A nanobody against an HNH nuclease domain-containing protein, one group of edits at a time

The target is an HNH nuclease domain-containing protein from Azospirillum; the sequence shown may be one domain of it: MSRSKLARRRQRLAKFQDDCCFLCGKPLGIEDGGADAPSTHHFIPLSKGGPCNALTNQVVAHRHCNQMIGDRMPTRKEWRRYLKIMWARGFVDTESDAV

The binder is a nanobody, numbered sequentially along the chain shown, and its starting sequence is: QVQLVESGGGLVQAGGSLRLSCAASGITSSLFVQGWYRQAPGKERELVAGILTIVGSTYYADSVKGRFTISRDNAKNTVYLQMNSLKPEDTAVYYCAAIDRTSSNGQYWGQGTQVTVSS

Every structure and every binding effect described here was computed, not measured.

The first mutant carried G35→F + S57→H + R101→S, and its predicted affinity was higher than that of the starting design, so all three edits were carried forward. Position 35, in CDR1, had no steady target contact as glycine; as phenylalanine it lay against the target's L83 and W87. In CDR2, S57 had only grazed the target's W79, while H57 rested on M73. In CDR3, R101 had sat against P51, and the shorter S101 kept only light contact with P51, A54 and T56. The new hydrophobic contact at position 35 may have outweighed that loss, but the edits were not separated.

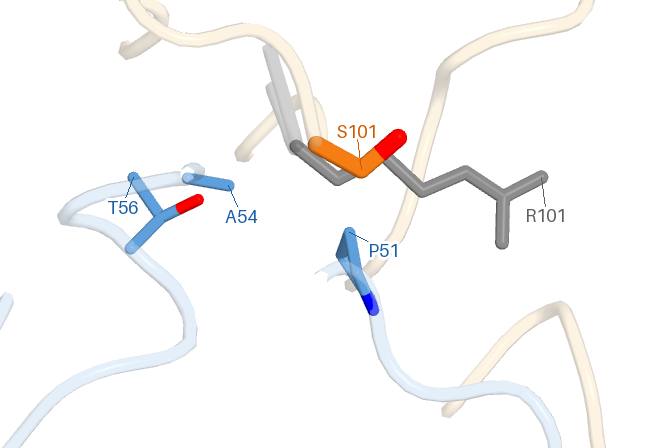
Close-up of R101→S, with the old side chain in gray, the new one in orange and the target's P51, A54 and T56 in blue. Throughout, dashed lines are the polar contacts of just the one model drawn; the text goes by what most predictions agree on, which may be fewer bonds.

The next mutant added V33→F + D100→N + T102→L to this incumbent. Predicted affinity was lower, and the incumbent stood. V33, in CDR1, had nestled against the target's W79 and Y82; D100, in CDR3, had bonded to T56 through its backbone; T102, also in CDR3, had no steady contact. The mutant's interface could not be modelled reliably, so its new contacts are unknown. One possible reason is that phenylalanine is too bulky for the place valine held between two aromatic residues.

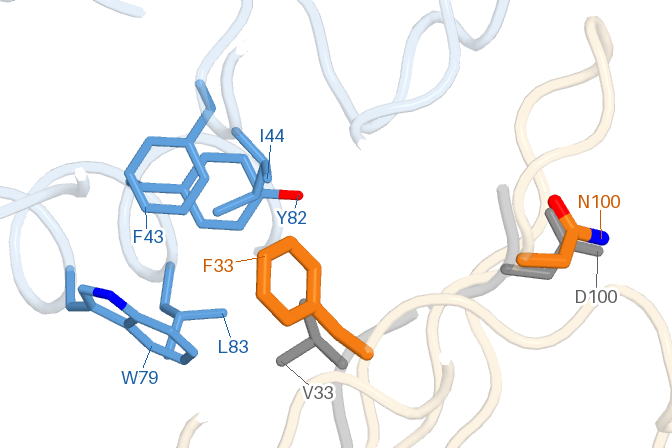
Close-up of V33→F and D100→N, with the target's F43, I44, W79, Y82 and L83.

G50→V + T102→N + G106→N came next, and this mutant was predicted to bind far more weakly; none of its edits was kept. G50, in CDR2, brushed the target's W79, and G106, in CDR3, brushed T56, while T102 again had no steady partner. No trustworthy arrangement emerged for the mutant. Two glycines had gained side chains at once, and the added bulk may have crowded the interface, though the loss cannot be assigned to either.

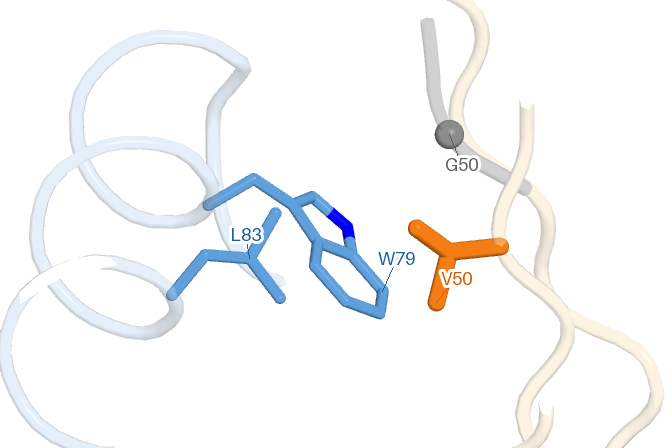
Close-up of G50→V, with the target's W79 and L83.

With L52→N + S104→R, predicted affinity was higher, and both edits joined the incumbent. L52, in CDR2, had touched the target's F43, I44 and W79; N52 kept I44 and W79 but lost F43. Position 104, in CDR3, had no steady target contact as serine or as arginine. Elsewhere, the binder's F32 gained contact with T56. These contacts do not explain the gain: a hydrophobic contact was lost at position 52, and R104 had no visible partner.

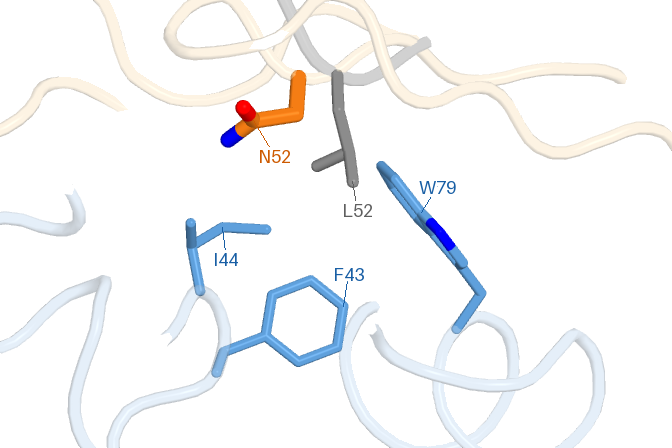
Close-up of L52→N, with the target's F43, I44 and W79.

The following mutant combined N52→L + H57→S + S101→R, returning three positions to their starting residues while F35 and R104 stayed. It was predicted to bind far more strongly and became the incumbent. L52 regained the target's F43 alongside I44 and W79. S57 gave up M73 and its packing on W79, but kept P74 and a hydrogen bond to W79. R101 settled on P51, and its backbone bonded to T56. The binder also shifted: I54 and V55 in CDR2 moved onto I44, V55 also reached K48, and the framework residues Y37, R45 and L47 let go of W87 and L83. Leucine's hydrophobic side chain probably suits the F43, I44 and W79 surface better than asparagine's polar one, but the three edits acted together.

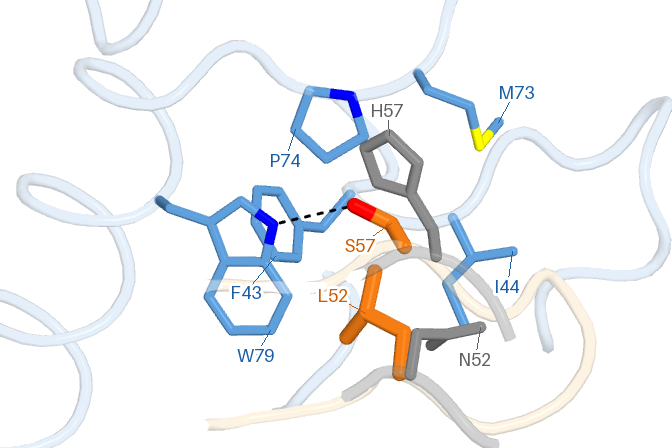
Close-up of H57→S and N52→L, with the target's F43, I44, M73, P74 and W79.

G50→R + L52→F + R101→K was then tried, and predicted affinity was far lower, leaving the incumbent in place. The mutant was modelled in a different position on the target. There R50 lay on P51, F52 moved from F43, I44 and W79 to P51, A54, T56 and N57, and K101 exchanged P51 and its backbone bond to T56 for contact with W79. Lysine preserved the positive charge at position 101, so charge alone does not seem to be enough there. The large arginine in place of glycine may have helped displace the loop.

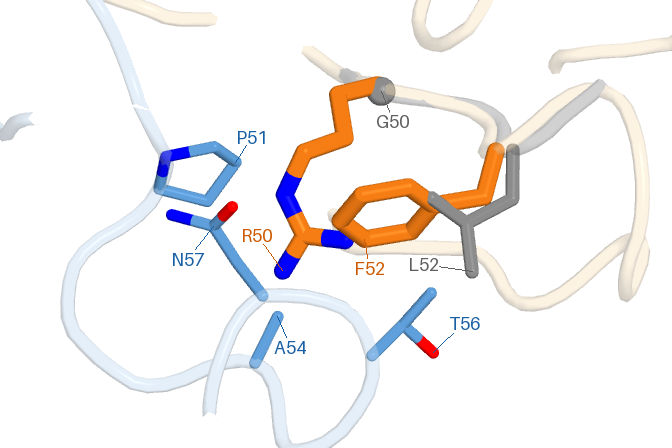
Close-up of L52→F and G50→R, with the old binder laid onto the new pose and the target's P51, A54, T56 and N57.

I51→A + S103→R was expected to hurt binding badly, and neither edit was retained. I51, in CDR2, made only slight contact with the target's W79, as did A51. S103, in CDR3, had rested on F91, whereas R103 pointed to the target's N53. The binder shifted, L52 lost F43, and I54 and V55 lost I44, while F35, Y37 and R45 took up W87. Arginine's length and charge probably do not fit the small space serine occupied beside F91.

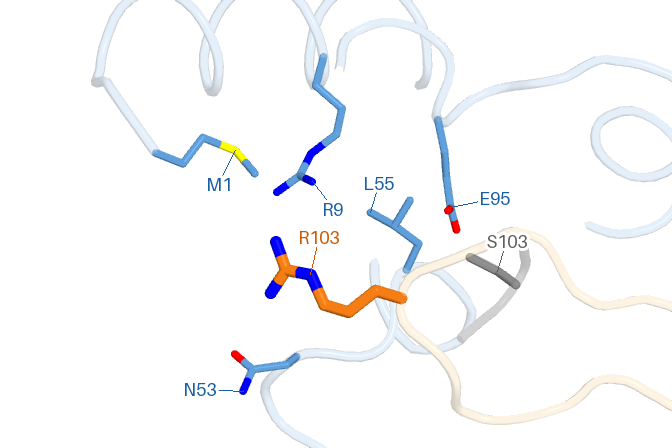
Close-up of S103→R, with the old binder laid onto the new pose and the target's M1, R9, N53, L55 and E95.

In CDR2, I51→A + L52→G + Y59→F gave a far lower predicted affinity, and the incumbent remained. Before the edits, L52 covered the target's F43, I44 and W79, and Y59 spanned R76, W79, R80 and L83 with a hydrogen bond to R80. The mutant's own contacts could not be modelled dependably. Even so, glycine has no side chain with which to replace leucine's hydrophobic cover, and phenylalanine lacks the hydroxyl that lets tyrosine hydrogen-bond. Either loss could have contributed.

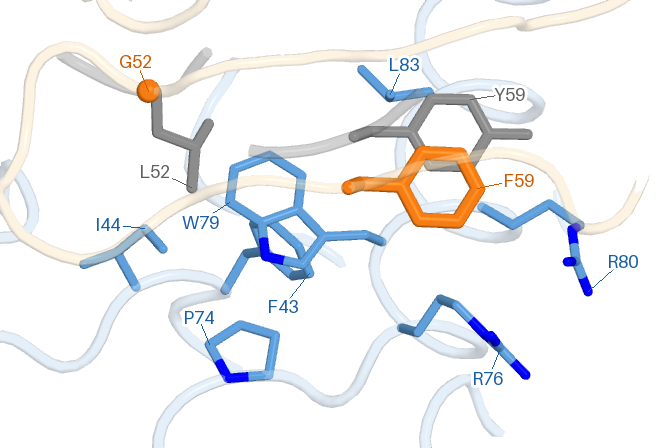
Close-up of Y59→F and L52→G, with the target's F43, I44, P74, R76, W79, R80 and L83.

G50→L + R101→Q + S103→Q was also predicted to weaken binding greatly, so the incumbent was unchanged. Yet the edited positions themselves gained contacts. L50 pressed on the target's W79; Q101 touched P51 and A54, with its backbone bonding to L55 and T56; Q103 reached L55 and R89 as well as F91. The losses lay elsewhere: V33 left Y82, L52 left F43 and I54 left I44. Bulk at position 50 may have disturbed this neighboring hydrophobic packing, and the added contacts did not make up for it in the prediction.

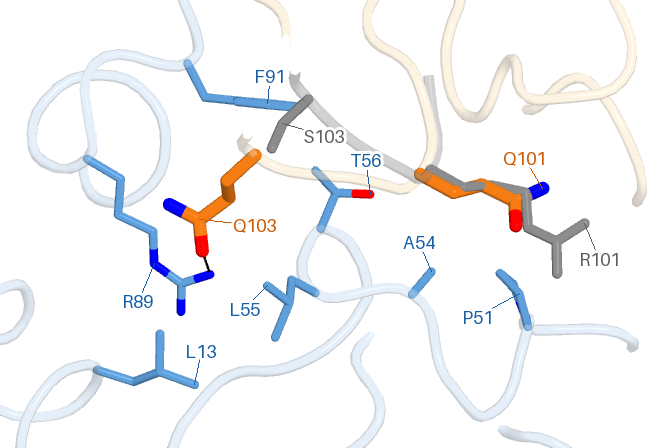
Close-up of R101→Q and S103→Q, with the target's L13, P51, A54, L55, T56, R89 and F91.

Y59→D + S103→N brought another large drop in predicted affinity, and neither edit was kept. D59 still touched the target's W79 but lost R76, R80 and L83, along with the hydrogen bond to R80. N103 had no steady contact, where S103 had rested on F91. The binder shifted, with Y37, R45 and L47 returning to W87 and L83 while F32 lost T56, L52 lost F43 and I54 lost I44. Aspartate's negative charge might seem suited to two arginines, but it is shorter than tyrosine and has no ring, which probably cost more.

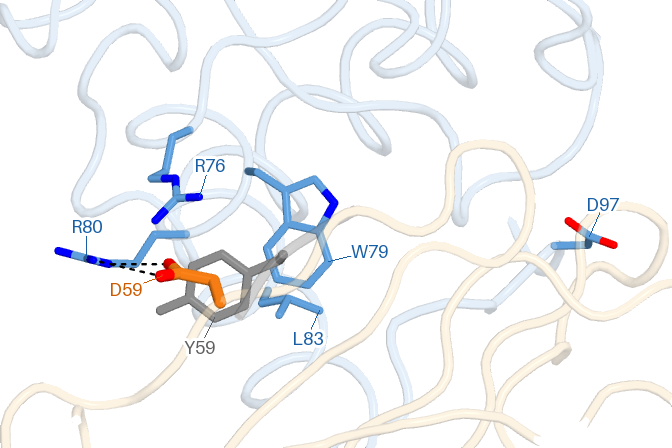
Close-up of Y59→D, with the target's R76, W79, R80, L83 and D97.

For L52→Y + R101→L + S103→I, predicted affinity was again far lower than the incumbent's, which stayed as it was. Y52 kept the target's W79 but not F43 or I44. L101 moved from P51 to I44 and Y82 without the backbone bond to T56, and I103 left F91 for faint contact with P51, A54 and T56. F32 lost I44, P51 and T56 as the binder shifted, and F35 and Y37 turned to W87. All three new side chains can make hydrophobic contacts, so hydrophobicity alone evidently did not preserve the arrangement.

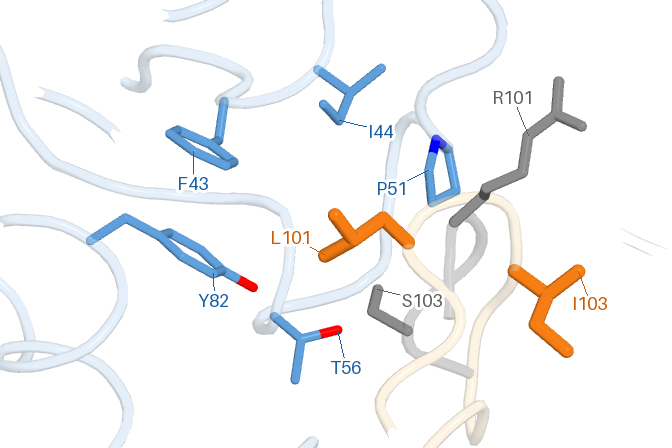
Close-up of R101→L and S103→I, with the old binder laid onto the new pose and the target's F43, I44, P51, T56 and Y82.

The mutant with G50→V + T53→Q was predicted to bind far more weakly, and the incumbent held. Both positions are in CDR2 and had only light contacts, G50 with the target's W79 and T53 with I44. No dependable interface was modelled afterward. Both edits enlarge a side chain where the loop runs close to the target, so crowding is a plausible cause, though the contacts cannot confirm it.

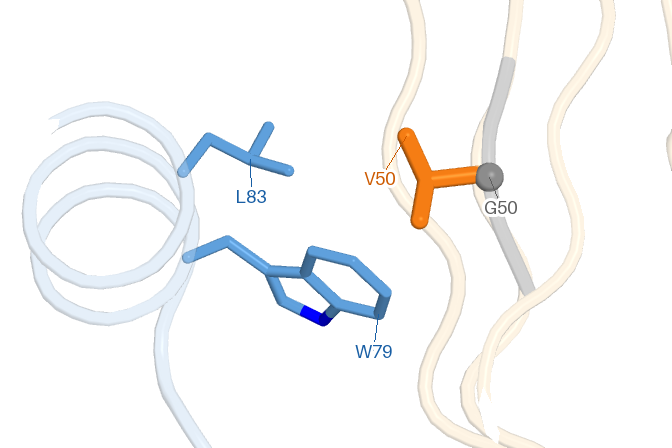
Close-up of G50→V, with the variant laid onto the earlier design's pose and the target's W79 and L83.

T53→R + V55→L + S57→D, again all in CDR2, was expected to hurt binding severely, and nothing was carried forward. T53 had skimmed the target's I44, V55 had packed against I44, K48 and M73, and S57 had touched P74 and hydrogen-bonded to W79. The mutant's contacts could not be resolved. Two of the edits put charged side chains into a largely hydrophobic contact area, which may be the cause, but V55→L changed as well.

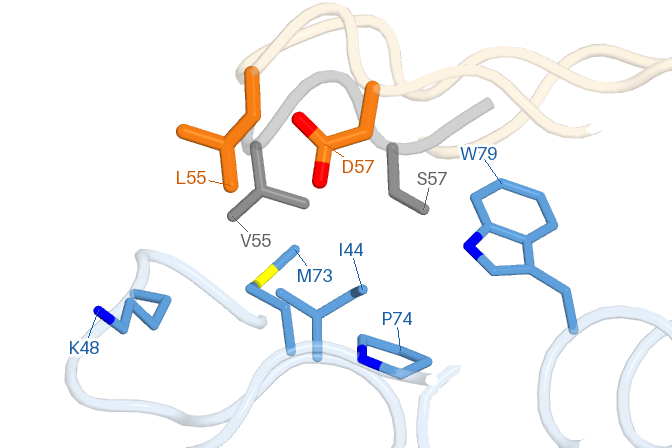
Close-up of V55→L and S57→D, with the target's I44, K48, M73, P74 and W79.

F32→Y + S103→N left predicted affinity about the same, and the incumbent was retained. In CDR1, Y32 still covered the target's I44, P51, T56 and N57 and gained hydrogen bonds to the backbone of T56 and to N57, but it lost Y82. N103 stayed on F91. Against the gains, V33 lost Y82, Y59 lost its hydrogen bond to R80, and the backbone of D100 lost its bond to T56. Gains and losses may simply have balanced.

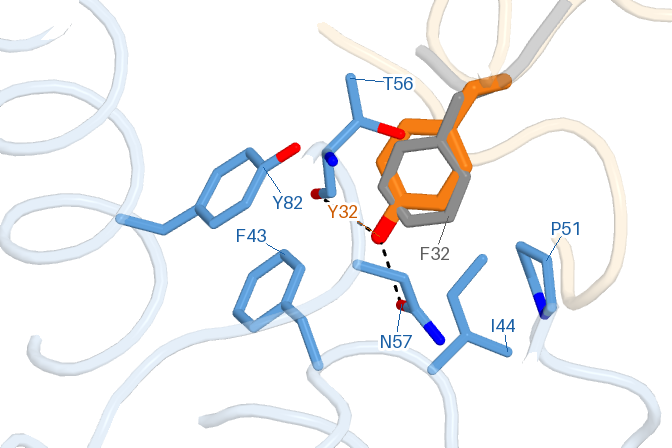
Close-up of F32→Y, with the target's F43, I44, P51, T56, N57 and Y82.

I51→Y + D100→N + Q107→E was predicted to weaken binding greatly, and the incumbent did not change. I51 had grazed the target's W79, and D100 had bonded to T56 through its backbone. Q107, in CDR3, had packed on V92, its side chain hydrogen-bonding to the backbone of D93. The mutant's interface was too uncertain to read. Glutamate would bring a negative charge close to the target's D93, so repulsion is one possible reason among three simultaneous edits.

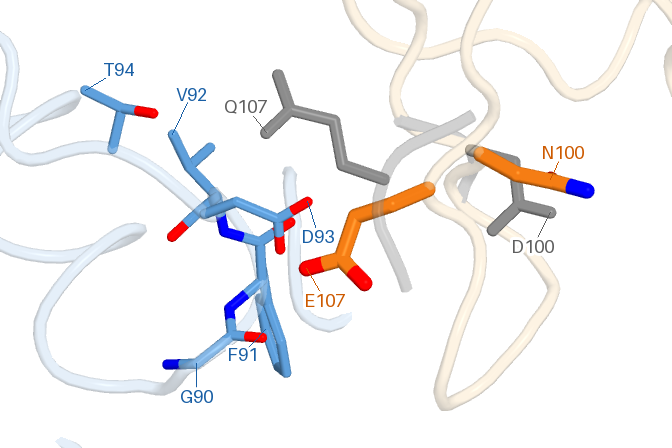
Close-up of Q107→E and D100→N, with the variant laid onto the earlier design's pose and the target's G90, F91, V92, D93 and T94.

I51→F + Y59→N also gave a far lower predicted affinity and was set aside. F51 touched the target's W79 as slightly as I51 had. N59 kept W79 but lost R76, R80, L83 and the hydrogen bond to R80. Beyond the edited positions, S57 lost P74, I99 lost V92 and W109 lost D93. Asparagine is polar but has neither tyrosine's ring nor its reach, which probably explains the contacts lost at position 59.

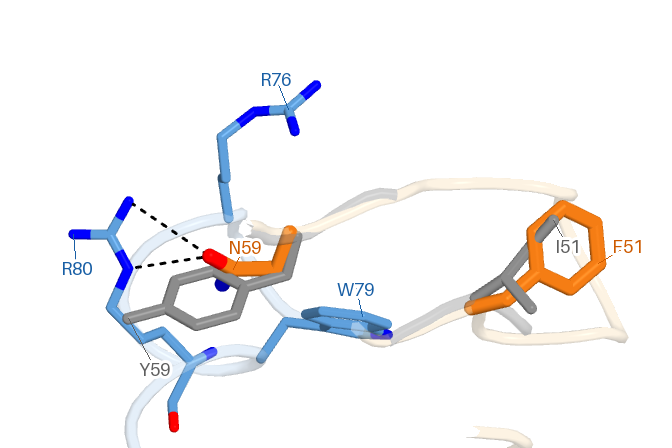
Close-up of Y59→N and I51→F, with the old binder laid onto the new pose and the target's R76, W79 and R80.

D100→Q + S103→N was predicted to bind far more weakly than the incumbent, and neither edit was adopted. Q100 kept the backbone bond to the target's T56, while the side chain of N103 left F91 and hydrogen-bonded to the backbone of L55. The binder shifted: I54 lost I44 and G49, V55 lost I44, and Y37, R45 and L47 moved back to W87 and L83. Aspartate's charge had no recorded partner on the target, so the contacts do not show why replacing it would matter.

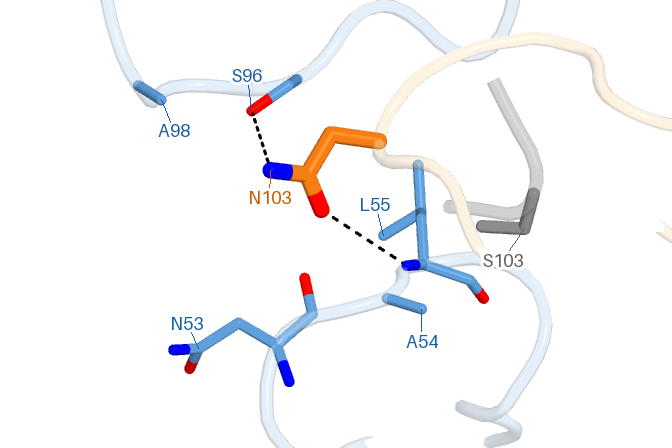
Close-up of S103→N, with the old binder laid onto the new pose and the target's N53, A54, L55, S96 and A98.

The best design overall was therefore the mutant that restored L52, S57 and R101 while keeping F35 and R104. It differs from the starting design only by G35→F + S104→R, and its predicted affinity is far higher. Its sequence is: QVQLVESGGGLVQAGGSLRLSCAASGITSSLFVQFWYRQAPGKERELVAGILTIVGSTYYADSVKGRFTISRDNAKNTVYLQMNSLKPEDTAVYYCAAIDRTSRNGQYWGQGTQVTVSS

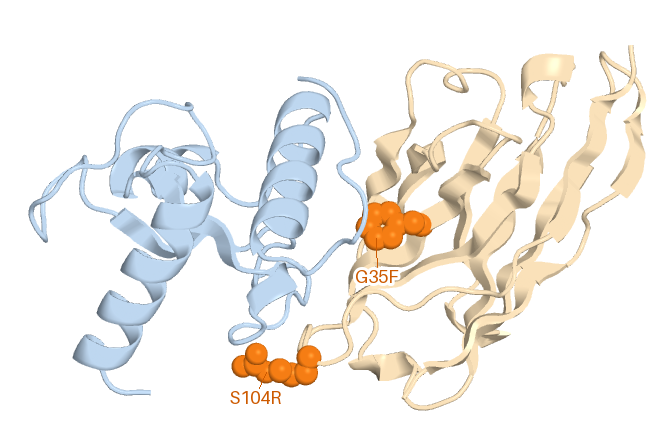
The whole final complex, with the target in pale blue, the binder in pale orange and the side chains that differ from the start shown as orange spheres.

The predictions favor a binder that covers the target's hydrophobic patch around F43, I44, W79 and Y82 while also engaging R76 and R80. At position 32 they favor an aromatic side chain, with phenylalanine and tyrosine about equal in the one comparison made. V33 is best left compact, and F35 adds hydrophobic contact with L83. Within CDR2, leucine looks best at position 52: asparagine was accepted once, but glycine, phenylalanine and tyrosine appeared only in weaker mutants. V55 supports the same patch, and serine at 57 was part of the strongest combination. Y59 is the clearest polar and aromatic anchor, since phenylalanine, aspartate and asparagine there all came with large predicted losses. D62, never varied, forms a salt bridge with R76 and R80 and is sensibly kept.

In CDR3, the predictions favor arginine at 101, aspartate at 100 and glutamine at 107. Position 103 favors a small side chain: asparagine was tolerated beside F32→Y, whereas arginine, glutamine and isoleucine came only with large losses. R104 belongs to the best design, but its contribution is unexplained.

What to avoid, on these predictions, is any side chain at G50, large or charged replacements at T53, and changes at I51, despite its slight contact. Nearly all of these edits were tested in groups, so each is a caution rather than a proven cause. The broader lesson is that added contacts did not guarantee stronger predicted binding: mutants that gained them at one position often lost the CDR2 packing on F43 and I44.